# Reshaping a nanobody against a restriction-modification specificity protein

A lone tryptophan sits in a loop of this binding site, beside helices that present both hydrophobic and charged side chains. The target is a type I restriction modification DNA specificity domain-containing protein from Eubacteriales, possibly just one domain of it, and the binder is a 123-residue nanobody. Nothing was measured at the bench: the structures were predicted, and every effect was judged from the computed interface.

Target: MADGKLHCLDDQLSFELPEGWEWCNLSMIGTTNIGLTYRPTDITANGIMVLRSCNIVNDQIDLNDLVRVETTIRENQFAQENDILICARNGSRALVGKCALIPSLGEPASFGAFMAIYRTEYFSYIVHYLRSTFFRSVFNDGNSTTINQLTQDMLKRAIVPFPPLAEQHRIVAAIEAALYELNRIEKSLS

Starting nanobody: QVQLVESGGGLVQAGGSLRLSCAASESLSNFIRMGWFRQAPGPEREFVATIIWAFGLPYYRNSVKGRFTISRDNAKNTVYLQMNNMKPEDTAVYYCAALSLKSDSPTGGFDYWGQGTQVTVSS

Computed backbone of the complex, before any changes:
Amino acid sequence: MADGKLHCLDDQLSFELPEGWEWCNLSMIGTTNIGLTYRPTDITANGIMVLRSCNIVNDQIDLNDLVRVETTIRENQFAQENDILICARNGSRALVGKCALIPSLGEPASFGAFMAIYRTEYFSYIVHYLRSTFFRSVFNDGNSTTINQLTQDMLKRAIVPFPPLAEQHRIVAAIEAALYELNRIEKSLS
Amino acid sequence: QVQLVESGGGLVQAGGSLRLSCAASESLSNFIRMGWFRQAPGPEREFVATIIWAFGLPYYRNSVKGRFTISRDNAKNTVYLQMNNMKPEDTAVYYCAALSLKSDSPTGGFDYWGQGTQVTVSS
């Protein structure tokens, strides 16, 4: 175990890790923050953009429907390039957990109260973990399908099989190769 | 020396099901990914399905998506391909393949291949 403590997913750890890998929780390798609370009266055309659930489309940031606000924004409520934007709460439970890497936006941005960011130097690897059913089984913790919220504490305690950096790159490359094969096959079929 | 042994092939009627197994001589955790390819009469092997060992991420050729399921049993060092609602065009020799966790291949191809197992779907 990475920190010498038992984690809430002990029953879901049904396999041995490869040599050189460790179980880590997300708080060990990055930080997470809750988004900005703002009032409808804070909305303004010239304000700071606020990324919300509708701004994640097909696993990418989509800026077609933006809200901008003028209000106090704390330093940890600003998004940065390569943050992973996560839908933490949504009326539709199926949308909880959807995420996207934040690209260079060309201007300051915050994120809404129903959103979270996860900030890590390992974003290429971790974004795929967060999209996986492995991650979703971690935060369900055996609970029913009524969970419609991913809390900061749940995110911090989520465990990930964490390889050395070179193996992370190979895993990401293997994922991208598989996706490329699928896209190439689709294009060759009319 | 890694060895992959396919089994479970055979003859099945259209609409039927088969389950292929690929037993590895090592722990599945030694591989970044494993997969299934198939070769009908002709020169090219075509991708069918793959599973990335980290997180158990499956990816499928579109023509088999919804009909085929790739899975694994880490305790048995085995990867499975469950093939449902089979069609005559699924007839092929099916090959298991694996990419080593330690591979230095820049494209993420496959290091090891099995001998293949024949699957025949009768109309």
């Amino acid at each position: 175990m990475a920190d010498g403590k038992l984690h809430c997913l002990d029953d879901q750890l049904s396999f041995e890790l490869p040599e050189g890998w460790e179980w880590c929780n997300l708080s060990m390798i990055g930080t997470t923050n809750i988004g900005l609370t703002y009032r409808p009266t804070d909305i303004t055309a010239n304000g700071i953009m606020v990324l919300r659930s509708c701004n994640i489309v097909n696993d990418q940031i989509d800026l077609n429907d933006l809200v901008r606000v003028e209000t106090t924004i704390r330093e940890n409520q600003f998004a940065q390039e390569n943050d992973i934007l996560i839908c933490a709460r949504n009326g539709s439970r199926a949308l909880v957990g959807k995420c996207a890497l934040i690209p260079s936006l060309g201007e300051p941005a915050s994120f809404g109260a129903f959103m979270a960011i996860y900030r890590t130097e390992y974003f290429s690897y971790i974004v795929h973990y967060l999209r996986s059913t492995f991650f979703r089984s971690v935060f369900n913790d055996g609970n029913s399908t009524t969970i419609n919220q991913l809390t900061q504490d749940m995110l911090k305690r989520a465990i990930v099989p964490f390889p050395p950096l070179a193996e992370q790159h190979r895993i990401v490359a293997a994922i991208e190769a598989a996706l490329y094969e699928l896209n190439r096959i689709e294009k060759s079929l009319s | 020396q890694v060895q992959l042994v396919e089994s479970g092939g055979g003859l099945v009627q259209a609409g039927g099901s088969l389950r292929l197994s690929c037993a590895a001589s090592e722990s599945l955790s030694n591989f970044i990914r494993m997969g299934w390819f198939r070769q009908a009469p002709g020169p090219e092997r075509e991708f069918v399905a793959t599973i990335i060992w980290a997180f158990g991420l499956p990816y499928y050729r579109n023509s088999v998506k919804g009909r085929f399921t790739i899975s694994r049993d880490n305790a048995k060092n085995t990867v499975y391909l469950q093939m449902n609602n089979m069609k005559p065009e699924d007839t092929a020799v099916y090959y298991c393949a694996a990419l080593s966790l330690k591979s230095d291949s820049p494209t993420g191809g496959f290091d090891y291949w099995g001998q293949g197992t024949q699957v025949t779907v009768s109309s």

Numbering runs sequentially along each chain and follows no antibody scheme. In the starting model, the nanobody's CDR2 lay against target W21 and the neighbouring helices, flanked by contacts from CDR1, CDR3 and the framework.

## 1. I32D, F55L and K102Y

With I32D, F55L and K102Y in place, predicted binding was far weaker than for the starting design. Originally, I32 in CDR1 rested on target R170 and I171, and K102 in CDR3 formed a salt bridge with target E167. F55 in CDR2 nestled among target Y125, H128, Y129, S132, F134, V160 and P161. The variant could not be placed reliably, and with all three positions changed, none could be singled out.

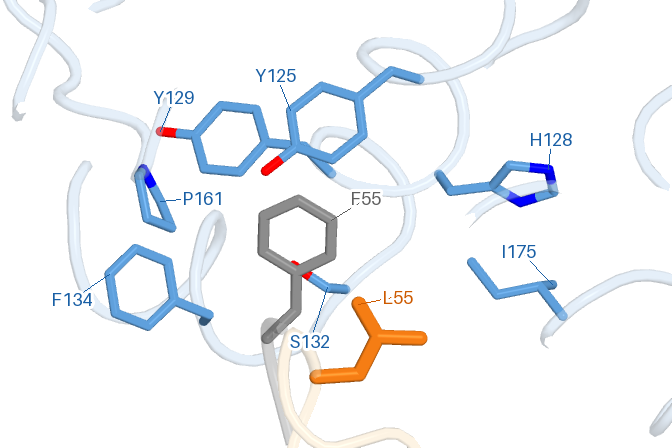
F55L overlaid on the earlier pose near target Y125, H128, Y129 and F134, with the old side chain gray, the new one orange and the target's residues blue. These views use one predicted model apiece and draw its polar contacts as dashes; a bond that most other predictions lack is treated as absent in the text.

## 2. S29V, I32D and K102Q

According to the prediction, S29V, I32D and K102Q made the nanobody much worse at holding the target. S29 in CDR1 had lain against target P18, and no dependable pose remained. As in the first variant, a carboxylate replaced the isoleucine beside target I171, and the charge that paired with target E167 disappeared. Either could have been costly, but neither was tested alone.

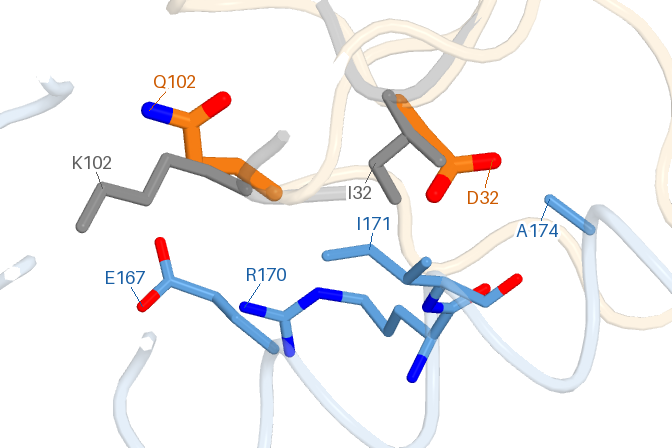
K102Q and I32D overlaid on the earlier pose, with target E167, R170, I171 and A174.

## 3. R33E, L57I and P58K

The short version for R33E, L57I and P58K: likely no change in binding, though the modelled pose was different. R33 in CDR1 had formed a salt bridge with target E181, whereas E33 hydrogen-bonded to target T133. In CDR2, position 57 moved from target S132 and I175 to P161. Position 58, previously without a steady partner, met target E16 through a backbone-to-backbone hydrogen bond. Because the nanobody had shifted, the tie said little about the original contacts, and the starting design was kept.

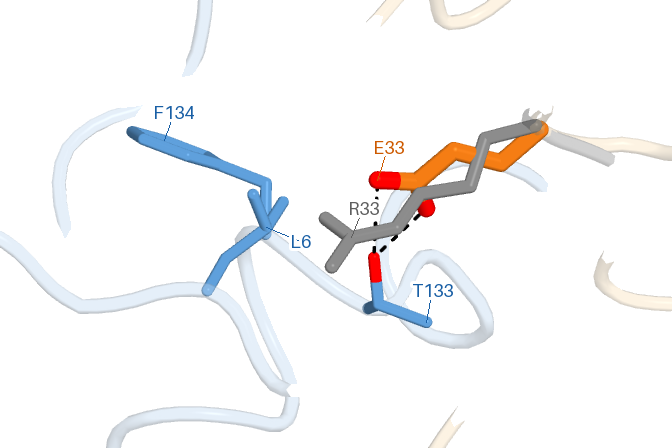
R33E with the old binder overlaid on the new pose, near target L6, T133 and F134.

## 4. S29D

With S29D alone, binding was expected to be far weaker than for the best design so far. The serine had touched target P18, but the aspartate variant found no convincing placement. Target E16 lies in the same loop, so charge repulsion is a plausible cause, as is the cost of stripping water from a carboxylate beside proline.

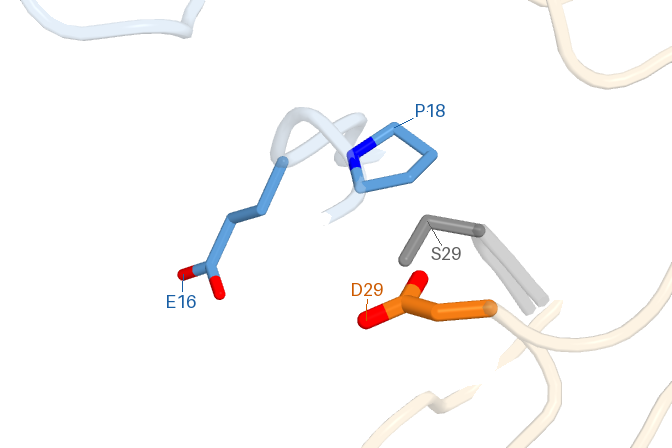
S29D beside target E16 and P18.

## 5. I32T, R33E and W53F

The prediction had I32T, R33E and W53F gripping the target far less well, with no trustworthy pose. Threonine offered less hydrophobic surface to target I171, and glutamate put a like charge where arginine had paired with target E181. In CDR2, phenylalanine shrank the ring that had covered target F15, P18 and W21. Their separate effects could not be untangled.

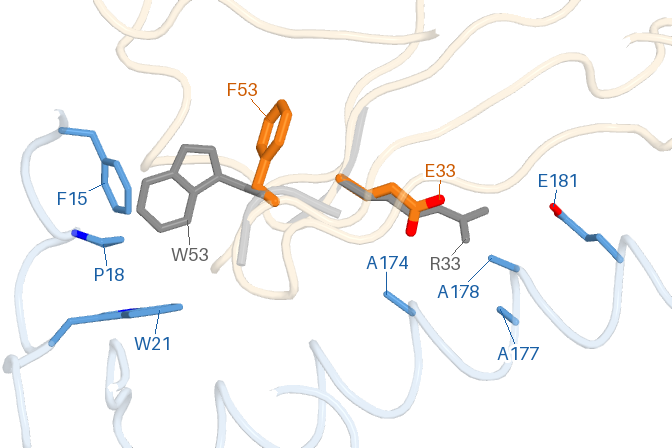
R33E and W53F overlaid on the earlier pose, with target F15, P18, W21 and E181.

## 6. F55Y

For F55Y, the verdict was likely much worse binding. A single added hydroxyl left the model unable to settle the complex. The phenylalanine had been enclosed by target Y125, H128, Y129, F134 and their neighbours, which suggests a pocket with no spare room, or no suitable partner, for a polar group at the ring's tip.

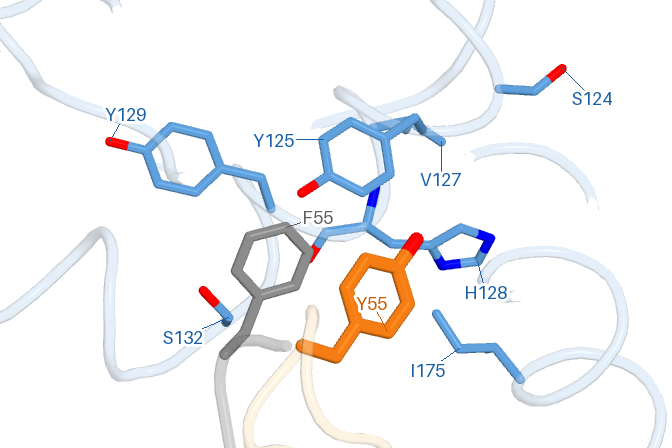
F55Y overlaid on the earlier pose, among target Y125, H128, Y129 and S132.

## 7. F55I

With F55I in place, computed binding fell far below that of the best design so far, and the pose again became uncertain. Isoleucine is hydrophobic, but it is shorter and branches near the backbone, so it probably could not reproduce the flat ring's fit against the target's aromatic residues. Taken with F55Y, this argued that the pocket selects for shape as well as hydrophobicity.

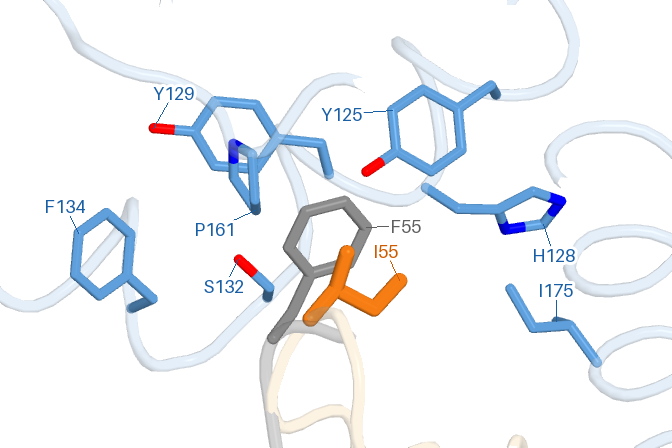
F55I near target Y125, H128, Y129, F134 and P161.

## 8. W53P, A54Y and F55L

According to the prediction, W53P, A54Y and F55L left the nanobody much poorer at holding the target. The variant, which had no credible pose, rewrote three consecutive CDR2 residues. Proline removed the ring facing target F15, P18 and W21 and constrained the backbone. Tyrosine added bulk where alanine had met target W21 and I171, and leucine replaced the pocket's phenylalanine. Any of these might have sufficed.

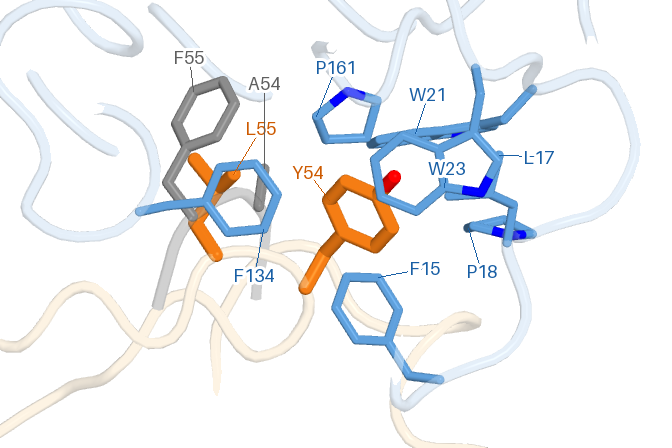
F55L and A54Y overlaid on the earlier pose, with target F15, W21, F134 and P161.

## 9. R33Q, I52L and L57I

In short, R33Q, I52L and L57I likely bound much worse, and the model offered no secure placement. Glutamine could not keep the salt bridge to target E181. The two CDR2 substitutions only moved a branch point, but I52 had sat on target A174 and I175, and L57 on S132 and I175. Packing against a helix can be sensitive to such details, although no single cause was isolated.

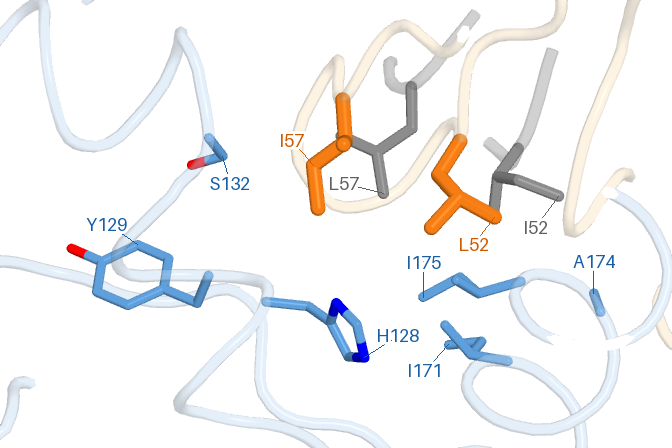
I52L and L57I near target S132, A174 and I175.

## 10. L101Q

With L101Q in CDR3, predicted binding was about the same as for the best design so far. The backbone hydrogen bond to target R170 survived, while leucine's packing against target P18 and E167 vanished. Elsewhere, I32 lost target I171 and framework F47 lost target I185. The backbone may matter more than the side chain here. Leucine was retained.

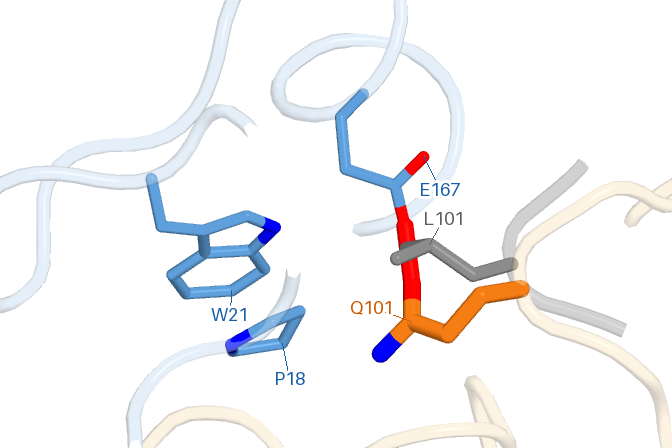
L101Q near target P18, W21 and E167.

## 11. A54V

The prediction made A54V better at holding the target. Valine preserved alanine's contacts with target W21 and I171 and also reached P161. Its extra methyl groups probably filled a small hydrophobic gap next to the F55 pocket. This variant became the best design so far.

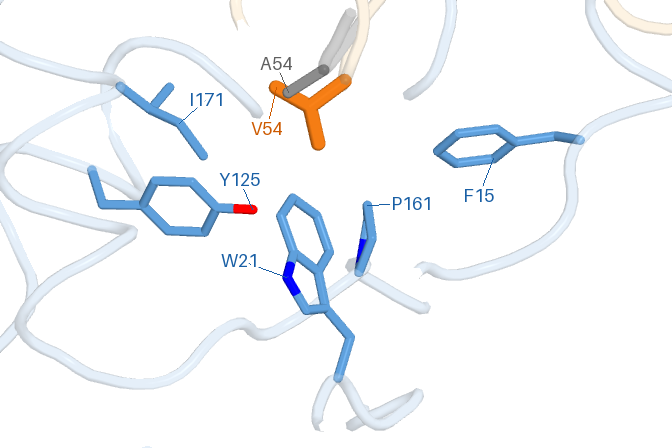
A54V among target F15, W21, P161 and I171.

## 12. N30S, W53F and L57I

The short version for N30S, W53F and L57I, added on top of V54: likely much better binding. Position 30 in CDR1 had no steady target contact before or after. F53 only grazed target F15, where tryptophan had covered F15, P18 and W21. Likewise, I57 merely brushed target I175, where leucine had leaned on S132 and I175. Meanwhile, S103 in CDR3 gained a backbone hydrogen bond to target R170.

Thinner packing does not explain so large a gain, though the loops may have seated more comfortably. W53F and L57I had each appeared in poorly ranked combinations, so their value could have depended on context or been masked. All three substitutions were carried forward, with the credit undivided.

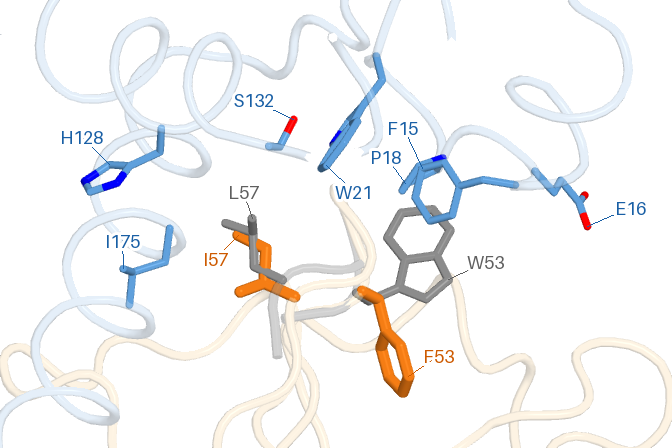
W53F and L57I near target F15, P18, W21, S132 and I175.

## 13. P106E

With P106E in CDR3, expected binding stayed level with the best design so far. Proline had skimmed target A173, and glutamate skimmed both A173 and R170 without forming a salt bridge. A charge at this rim position apparently added little, and proline stayed.

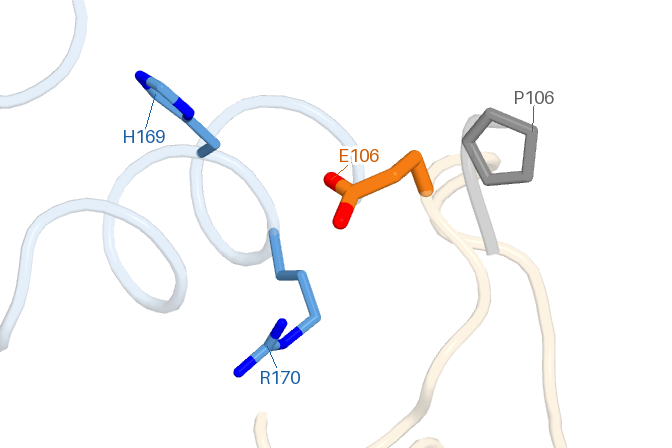
P106E near target H169 and R170.

## 14. F110Y

According to the prediction, F110Y made the nanobody worse at holding the target. Neither ring at this CDR3 position had a steady target contact, so the effect was presumably indirect. S29 gained packing on target P18 and a hydrogen bond to the backbone of target E16. However, I32 lost target I171, while framework F47 and R61 lost target E181 and I185, respectively. The hydroxyl may have nudged CDR3 and tilted the nanobody away from the helix. Phenylalanine was kept.

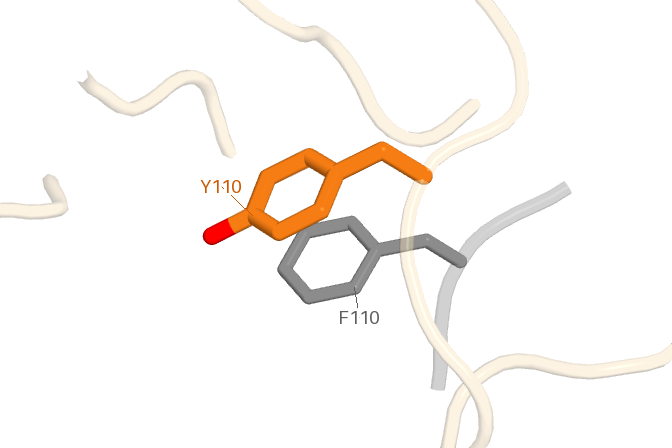
F110Y, with no target residue close enough to be drawn.

## 15. S29I, R33M and F55E

For S29I, R33M and F55E, the call was likely far worse binding, with no reliable pose. By then, S29 made only glancing contact with target E16 and P18, as did R33 with target A174, A177 and A178. F55 still filled its pocket. Burying a charge there is the leading suspect, given the single substitutions at 55, but this variant did not isolate it.

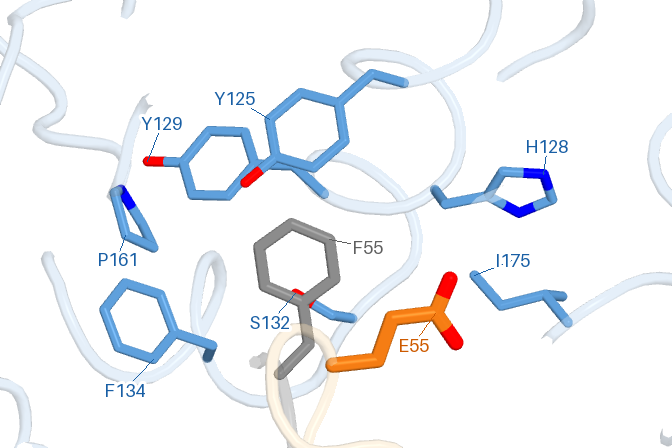
F55E overlaid on the earlier pose, among target Y125, H128, Y129 and F134.

## What this target wants

The best design overall was variant 12, carrying N30S, W53F, A54V and L57I. Its predicted binding was far better than the starting design's, though the modelled interface was only moderately confident.

Final nanobody: QVQLVESGGGLVQAGGSLRLSCAASESLSSFIRMGWFRQAPGPEREFVATIIFVFGIPYYRNSVKGRFTISRDNAKNTVYLQMNNMKPEDTAVYYCAALSLKSDSPTGGFDYWGQGTQVTVSS

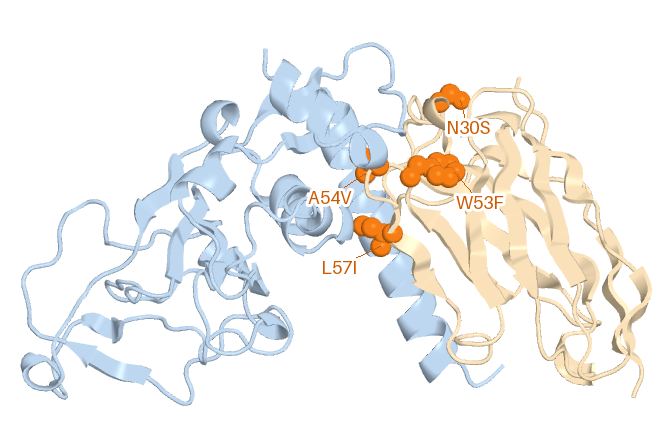
The final complex, with the target pale blue, the nanobody pale orange and the side chains that differ from the start as orange spheres.

The predictions favor a hydrophobic core built on CDR2: phenylalanine at nanobody position 55 in the pocket around target Y125, H128, Y129 and F134, and a compact valine at 54 against target W21, P161 and I171. They also favor S30, F53 and I57, though only as a set.

Along the target helix, the final model placed nanobody I32 on R170 and I171, I52 on A174 and I175, Y59 on A178, L179 and L182, and F47 on E181, L182 and I185. These appear to suit hydrophobic or aromatic side chains, although none was varied alone. Nanobody R61 also rested on target I185. Polar anchors came from nanobody N62 to target E186 and from the backbones of L101 and S103 to target R170, while the starting salt bridges no longer featured among the main contacts.

Glutamine at nanobody position 101 and glutamate at 106 were each tolerated without predicted benefit. The predictions argue against aspartate at 29, tyrosine at 110 and, above all, replacing the phenylalanine at 55.